User: The target is a bacterial NADPH-dependent FMN reductase-like domain-containing protein: MRKYRLLAISGSLRAASLNSAVLRMAATLTPDDAQIHIYEGLADLPHFNPDLEGREAASVLDLRRRLRDADGVLIACPEYAHGLPGAFKNALDWVVASGEFVNKPVALINLFERSTWAPALLKETLAMMTANVVEPASVTLQLFSNKVSEDFIMADVKIAQALRSSLDALMQAIKEQETGT

The starting design is a 67-residue minibinder: SKYKRYTKEELLEAIDEMLRIARRRGNRFAIYVLEALKRRAQGGEDLRQVDRHLRALIKRHLGIRLP

The predicted pose of the binder on its target:
């Protein structure tokens, strides 16, 4: 039986980010035929500069390799000033021309219903790169506060149900794309 | 399989034709990606991956129908 690889990316550099906590929870809910790896290299990426194409730092090559090897990507991205966090947008810039997102199944996890600007911008950015943003896998959680603990997230039945639904839909999209259905 | 129909030379010629179109239109994004595709094809990347990206770019950003 094939083991699918999912890459999880938090758009936040904060150690206490709830976006990162949600991805750790998603990893505990991984289907038996998949494994989730959480990307840890966001802070190590140099500023994007197209003059450096062909001379990329090892951290950029590592990001590209992890994306290339992933069957699907799960993104939890906070909203900073109605936009994407700068470090996360920087990572996206490094993979525009290298093509790792072309037809890549992607699930978007939005933590707060009131955060609407970053999800819209992220969808557009991924569409520019021709990613397969899987709408049934893209969920908005019902968190009331950014001050809840990770323990609260891990115990919440509704969050677990939403994350399982997201993972199931992402896996279905991956398998359908693999078989051409 | 459609993935076996392009030689490296044919793919490079297609990329060069798309570069001419993108430059004529002033489409800087398409130029940037097409130049990267050319380097990837010349550098020995799996040509099926380059072809897939080229087709996605053409459809999405150049508005040209592919055969």
């Amino acid at each position: 039986m094939r083991k699918y690889r999912l890459l999880a990316i938090s758009g936040s550099l904060r150690a206490a980010s709830l976006n990162s906590a949600v991805l750790r929870m998603a990893a505990t809910l991984t289907p038996d035929d998949a494994q989730i790896h959480i990307y840890e290299g966001l802070a190590d990426l140099p500023h994007f500069n197209p003059d450096l194409e062909g001379r990329e730092a090892a951290s950029v090559l590592d990001l590209r390799r992890r994306l290339r090897d992933a069957d699907g990507v799960l993104i939890a991205c906070p909203e900073y000033a109605h936009g994407l966090p700068g470090a996360f947008k920087n990572a996206l810039d490094w993979v525009v021309a290298s093509g790792e997102f072309v037809n890549k199944p992607v699930a978007l996890i939005n933590l707060f219903e009131r955060s609407t600007w970053a999800p819209a911008l992220l969808k557009e950015t991924l569409a520019m790169m021709t990613a397969n943003v899987v709408e049934p896998a893209s969920v908005t959680l019902q968190l009331f506060s950014n001050k809840v603990s990770e323990d609260f997230i891990m115990a919440d039945v509704k969050i677990a149900q939403a994350l399982r639904s997201s993972l199931d839909a992402l896996m279905q999209a991956i398998k359908e794309q693999e078989t051409g259905t | 399989s459609k993935y076996k129909r392009y030689t490296k030379e044919e793919l490079l010629e297609a990329i060069d034709e798309m570069l001419r179109i993108a430059r004529r239109r002033g489409n800087r994004f398409a130029i940037y990606v097409l130049e990267a595709l050319k380097r990837r094809a010349q550098g020995g990347e799996d040509l099926r991956q380059v072809d897939r990206h080229l087709r996605a770019l053409i459809k999405r950003h150049l508005g040209i129908r592919l055969p």

How does it sit on the target?

Model: Every structure and outcome here is a prediction, with no measured affinity behind it. From binder helix 2, F29 rests on target V96, Y32 lies against target P50, E53 and A97 and hydrogen-bonds to E53, and R40 hydrogen-bonds to the target backbone at A97 and S98. From helix 3, H53 meets target A97, G99 and V102, while A56 and R60 touch target T130. Binder R60 and H61 hydrogen-bond to the backbone of target A127 and M128, respectively.

User: Each step mutates the best binder so far, the template. Is R52→E + I58→A likely to hurt the interaction?

Model: No, it should help, and this becomes the template. R52 only grazes target V102 and N103, whereas E52 hydrogen-bonds to N103. Position 58 has no steady target contact either way. The new bond is a plausible cause, but the two mutations are not separated.

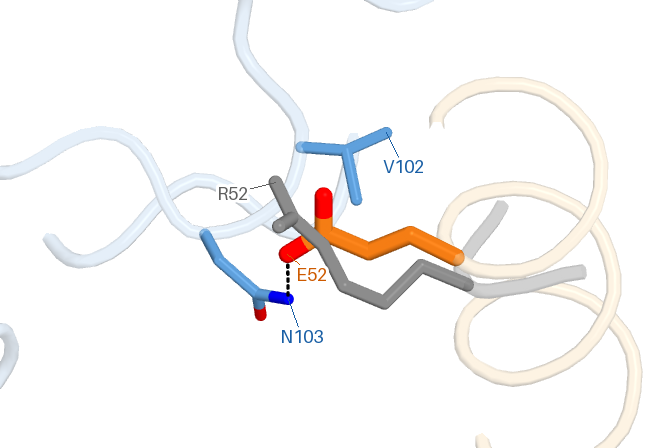
R52→E beside target V102 and N103, with the old side chain gray, the new one orange and target residues blue. These views use one predicted model apiece and draw its polar contacts as dashes; some don't hold up in repeat predictions, and the text doesn't count them.

User: True or false: H53→M would boost predicted affinity.

Model: False; predicted affinity goes down, so the template stays. H53 nestles against target A97, G99 and V102, while the methionine variant cannot be placed reliably. A flat, polar ring may suit this loop better than a flexible chain.

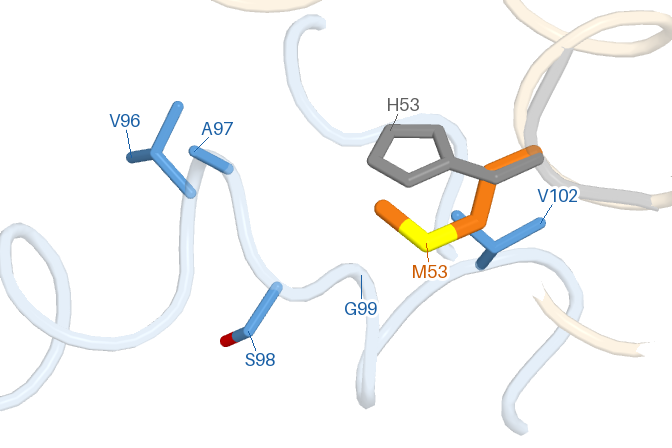
H53→M laid onto the earlier design's pose, with target V96, A97, S98, G99 and V102.

User: True or false: Q49→W is expected to bind less tightly than the template.

Model: True, much less tightly in the prediction, and it is dropped. Q49 just brushes target R68. The tryptophan variant has no dependable pose, so poor accommodation of its large ring is only a guess.

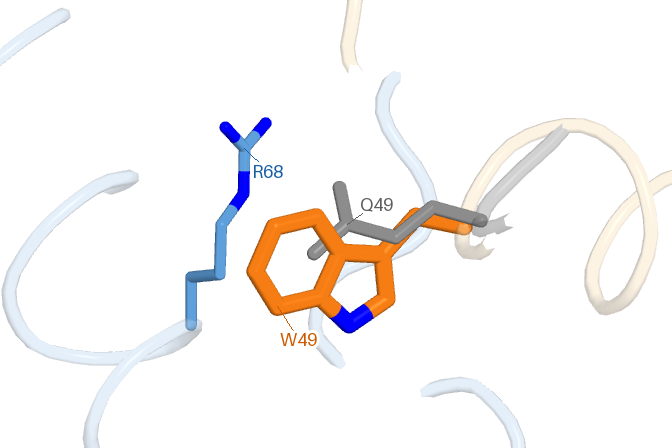
Q49→W near target R68.

User: Give a verdict on Q49→E + E52→W: tighter, looser or the same predicted binding?

Model: Looser, as modelled, so neither is kept. The variant's placement is uncertain, but it removes the glutamate that bonds to target N103. Any attraction between E49 and target R68 apparently fails to compensate, though either mutation could be responsible.

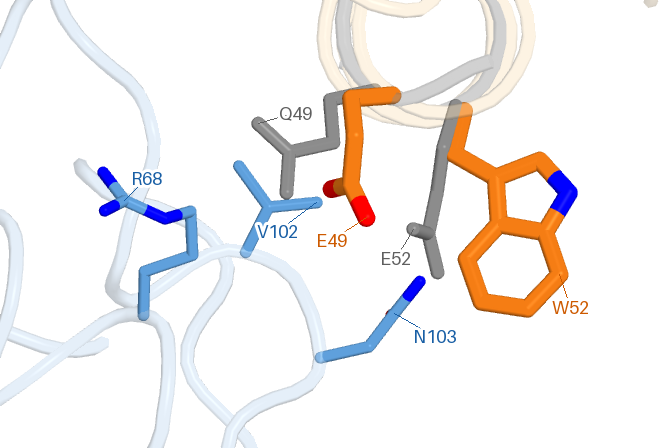
Q49→E + E52→W with target R68, V102 and N103.

User: Does Q49→R leave predicted binding unchanged?

Model: No, predicted binding goes up, and R49 joins the template. Where glutamine hardly reaches target R68, arginine lies against it and hydrogen-bonds to the backbone of target S98, although binder H53 loses contact with target G99. Arginines can stack despite their like charges, and the added reach and hydrogen-bond donors may explain the gain.

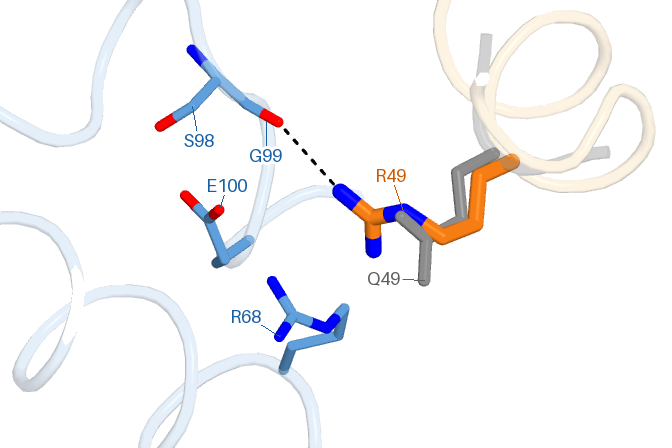
Q49→R among target R68, S98, G99 and E100.

User: Is E52→S + H61→M likely to hurt the interaction?

Model: Yes, it likely does, and the template stands. The short serine loses the hydrogen bond to target N103. Methionine still touches target M128 but cannot reproduce histidine's bond to its backbone. Elsewhere, binder F29 and Y32 gain contact with target F48, while R40 loses its bond to target S98 and R49 leaves target R68. The lost polar contacts may outweigh the new packing.

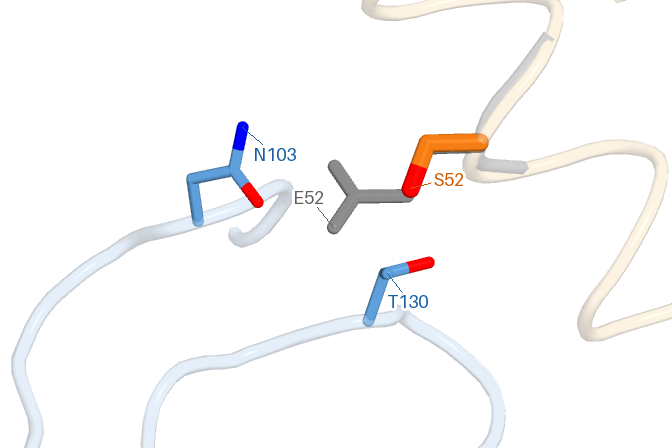
E52→S near target N103 and T130, with the old binder laid onto the new pose.

User: True or false: D51→A would raise computed affinity.

Model: True, computed affinity rises, and A51 is carried forward. Neither residue makes steady contact with the target, so the contacts do not explain this. Alanine favors helices more than aspartate does and might steady binder helix 3.

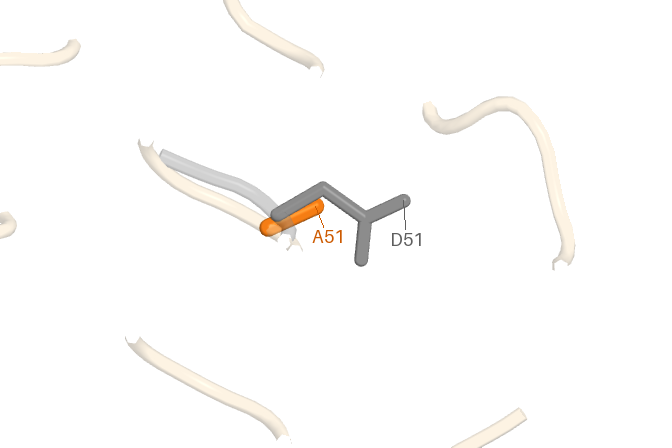
D51→A, with no target residue close enough to draw.

User: True or false: H53→V is predicted to bind less tightly than the template.

Model: True, the predicted loss is large, so H53 stays. Both residues touch target V102. Binder E52 loses its own V102 contact, while V33 gains one with target A97 and R49 bonds to the backbone of target G99. These shifts hardly explain so large a drop. With methionine also faring worse, histidine's shape or polarity seems to matter.

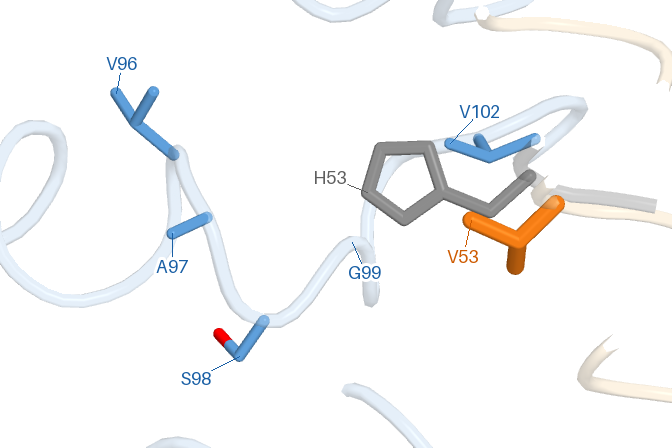
H53→V with target V96, A97, S98, G99 and V102.

User: What is the predicted verdict on A56→L: tighter, looser or the same?

Model: Far looser in the prediction, and alanine remains. Both side chains sit against target T130, so leucine gains no new partner. The space between binder helix 3 and the target may be too narrow for much more than a methyl group.

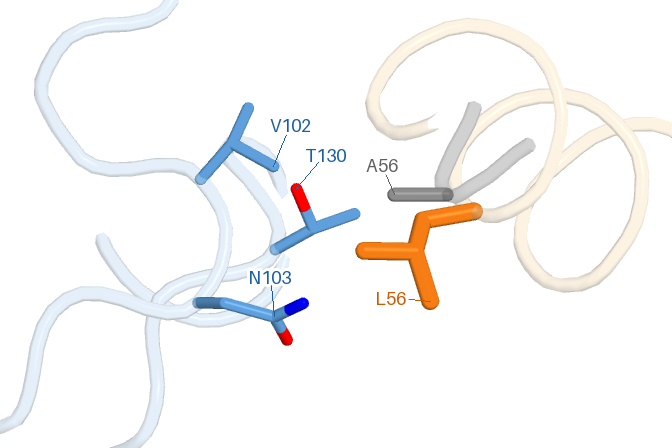
A56→L beside target V102, N103 and T130.

User: Does V33→I leave modelled binding unchanged?

Model: Yes, modelled binding is about the same, and the template keeps valine. V33 skims target V96, while isoleucine's extra carbon brings it against both V96 and A97. The added nonpolar contact appears tolerated without bringing a clear benefit.

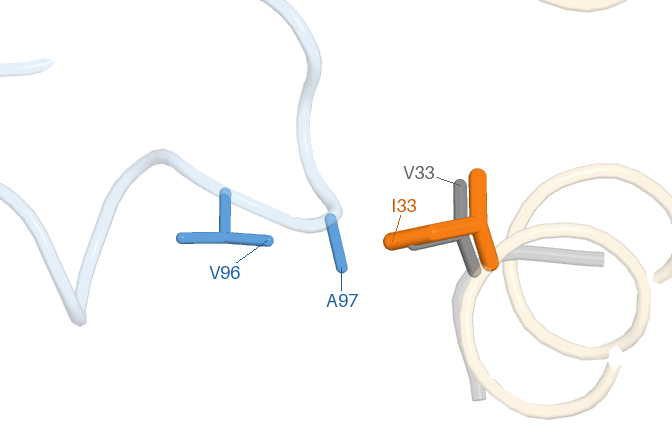
V33→I next to target V96 and A97.

User: Is I21→R likely to hurt the interaction?

Model: No, it is expected to stay about the same, and the mutation is not adopted. Position 21 lies in binder helix 1 and has no lasting target contact with either residue, which may be why adding a charge matters little.

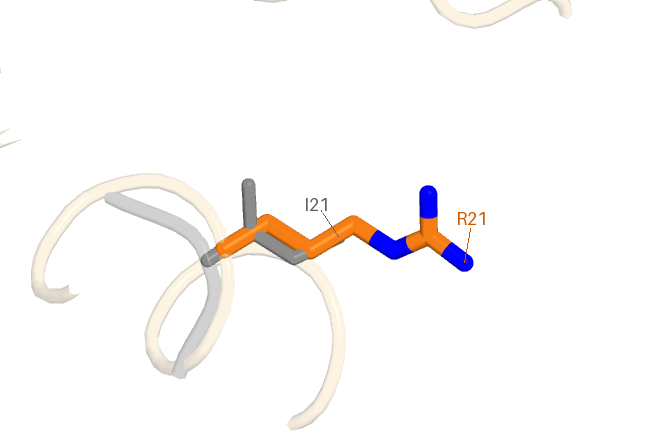
I21→R, with no target residue within drawing range.

User: True or false: R49→F would boost predicted affinity.

Model: False; predicted affinity falls, and R49 is retained. Phenylalanine keeps the contact with target R68 and adds target G99. Binder E45 gains a salt bridge to R68, but binder R40 also ends up near that positive charge. This repulsion, or a nonpolar ring in polar surroundings, could account for the loss.

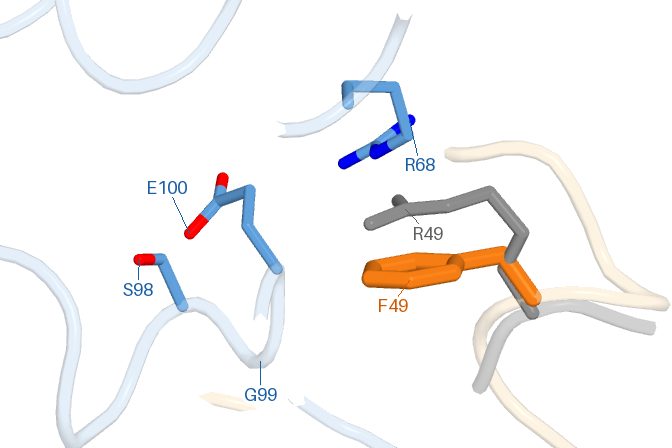
R49→F among target R68, S98, G99 and E100.

User: True or false: R39→Y + E52→A is expected to bind less tightly than the template.

Model: True, weaker binding is predicted, and both are set aside. In helix 2, R39 only grazes target E53, while tyrosine rests on target G54. Alanine at 52 gives up the bond to target N103 and most of the contact with V102. That loss is a plausible cause, although position 52 never changes alone.

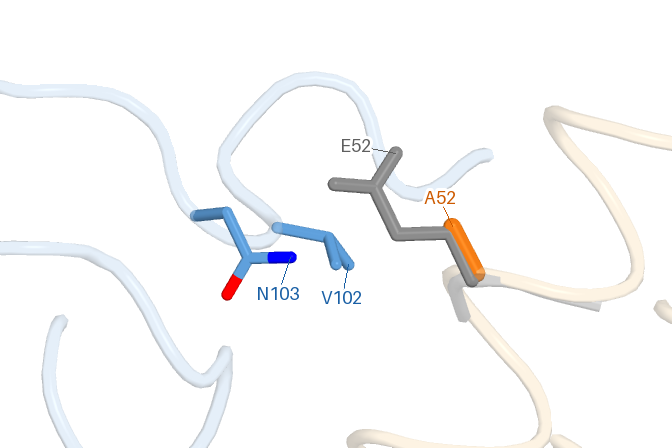
E52→A beside target V102 and N103.

User: Give a predicted verdict on R49→G + R60→A: tighter, looser or the same?

Model: Looser, as computed, so both arginines stay. Glycine cannot reach target R68. Alanine at 60 loses a salt bridge to target E124 and a bond to the backbone of target A127, keeping only a faint touch on T130. Binder H53 regains target A97 and G99, apparently too little to replace two long polar side chains.

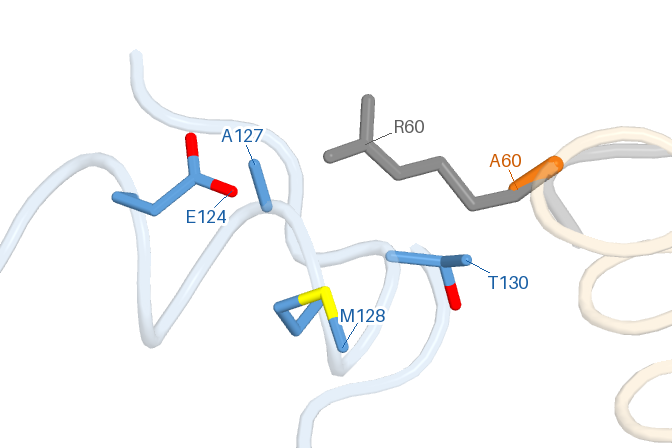
R60→A with target E124, A127, M128 and T130.

User: Does F29→I leave predicted binding unchanged?

Model: No, predicted binding drops sharply, and F29 is kept. Phenylalanine spans target V96 and M128, whereas isoleucine reaches only M128. The broad ring seems needed to bridge these two hydrophobic residues.

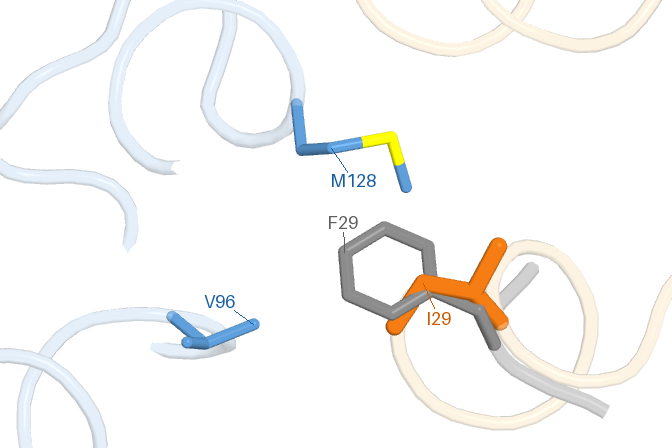
F29→I with target V96 and M128.

User: Is Y32→M + A36→K likely to hurt the interaction?

Model: Yes, it is predicted to hurt greatly, leaving the template as it is. Y32 and A36 both lie against target A97. Methionine nearly loses that contact, while lysine keeps it and forms a salt bridge with target E53. Binder R40, however, loses its bond to the A97 backbone. The new charge pair seemingly cannot offset a disturbed fit on this loop, though neither mutation can be blamed alone.

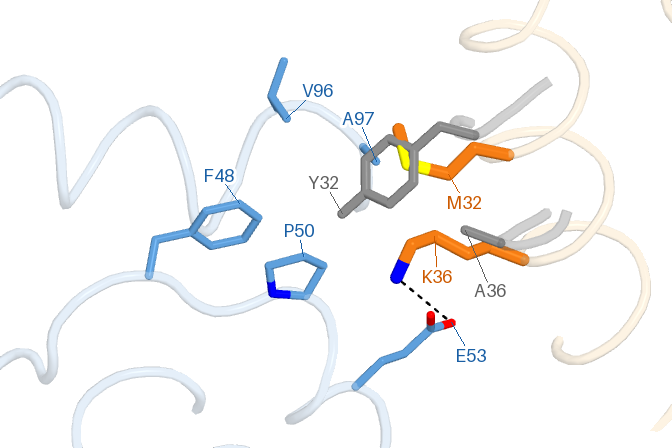
Y32→M + A36→K with target F48, P50, E53, V96 and A97.

User: True or false: R40→A + A56→G would raise computed affinity.

Model: False; computed affinity falls steeply, and the pair is discarded. No reliable pose emerges. Alanine cannot make R40's bonds to the backbone of target A97 and S98, and glycine removes the methyl that meets target T130 and may loosen helix 3. Either or both could be the cause.

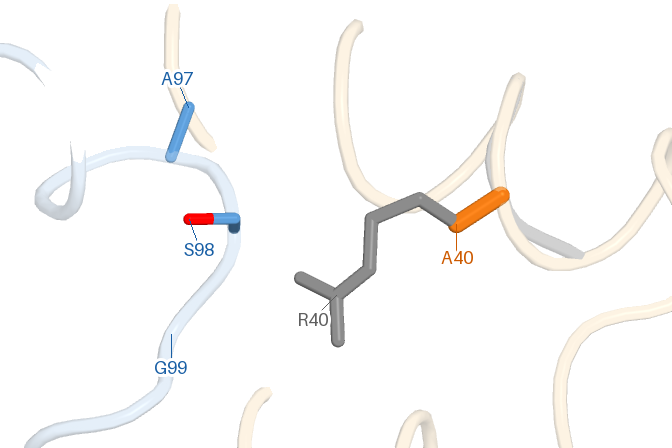
R40→A laid onto the earlier design's pose, with target A97, S98 and G99.

User: True or false: R28→T is predicted to bind less tightly than the template.

Model: False; predicted binding is roughly equal, and R28 remains. Although it neighbors F29 in binder helix 2, neither arginine nor threonine here engages the target steadily.

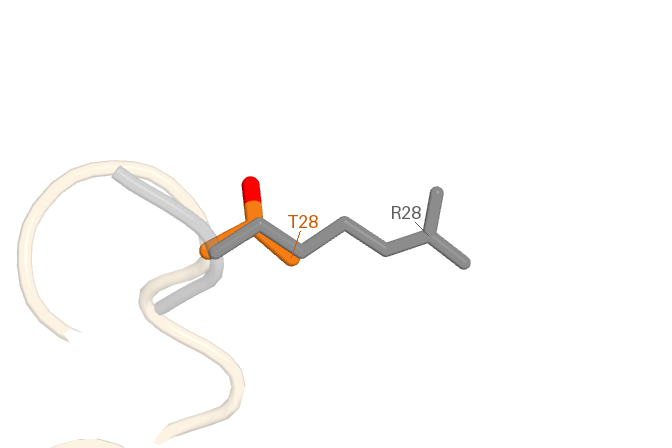
R28→T, with no target residue near enough to show.

User: Which design comes out best overall?

Model: The template carrying Q49→R + D51→A + R52→E + I58→A, which is predicted to bind far better than the start and has a confidently modelled interface: SKYKRYTKEELLEAIDEMLRIARRRGNRFAIYVLEALKRRAQGGEDLRRVAEHLRALAKRHLGIRLP

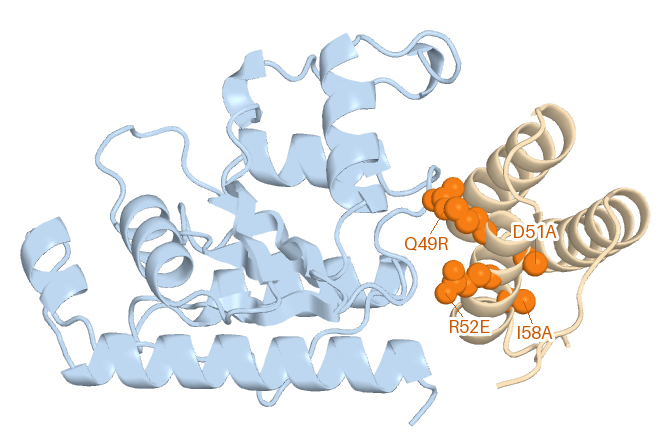
The whole final complex, with the target pale blue, the binder pale orange and side chains that differ from the start as orange spheres.

User: What does this target want from a binder?

Model: The predictions favor two helices covering the target's V96 to N103 loop and its E124 to T130 stretch. On binder helix 2, that means an aromatic F29 bridging target V96 and M128, probably with Y32 and a small residue at 36 against target A97, and R40 donating hydrogen bonds to the loop backbone.

On helix 3, they favor arginine at 49 beside target R68, histidine at 53 against target V102 and alanine at 56 against target T130. Paired mutations also suggest keeping E52 for target N103, R60 for target E124 and A127, and H61 for the M128 backbone. Away from the interface, alanine is preferred to aspartate at 51.

They disfavor aromatic rings at binder position 49, methionine or valine at 53, leucine's bulk at 56, isoleucine at 29, and giving up hydrogen bonds to the target for extra nonpolar contact.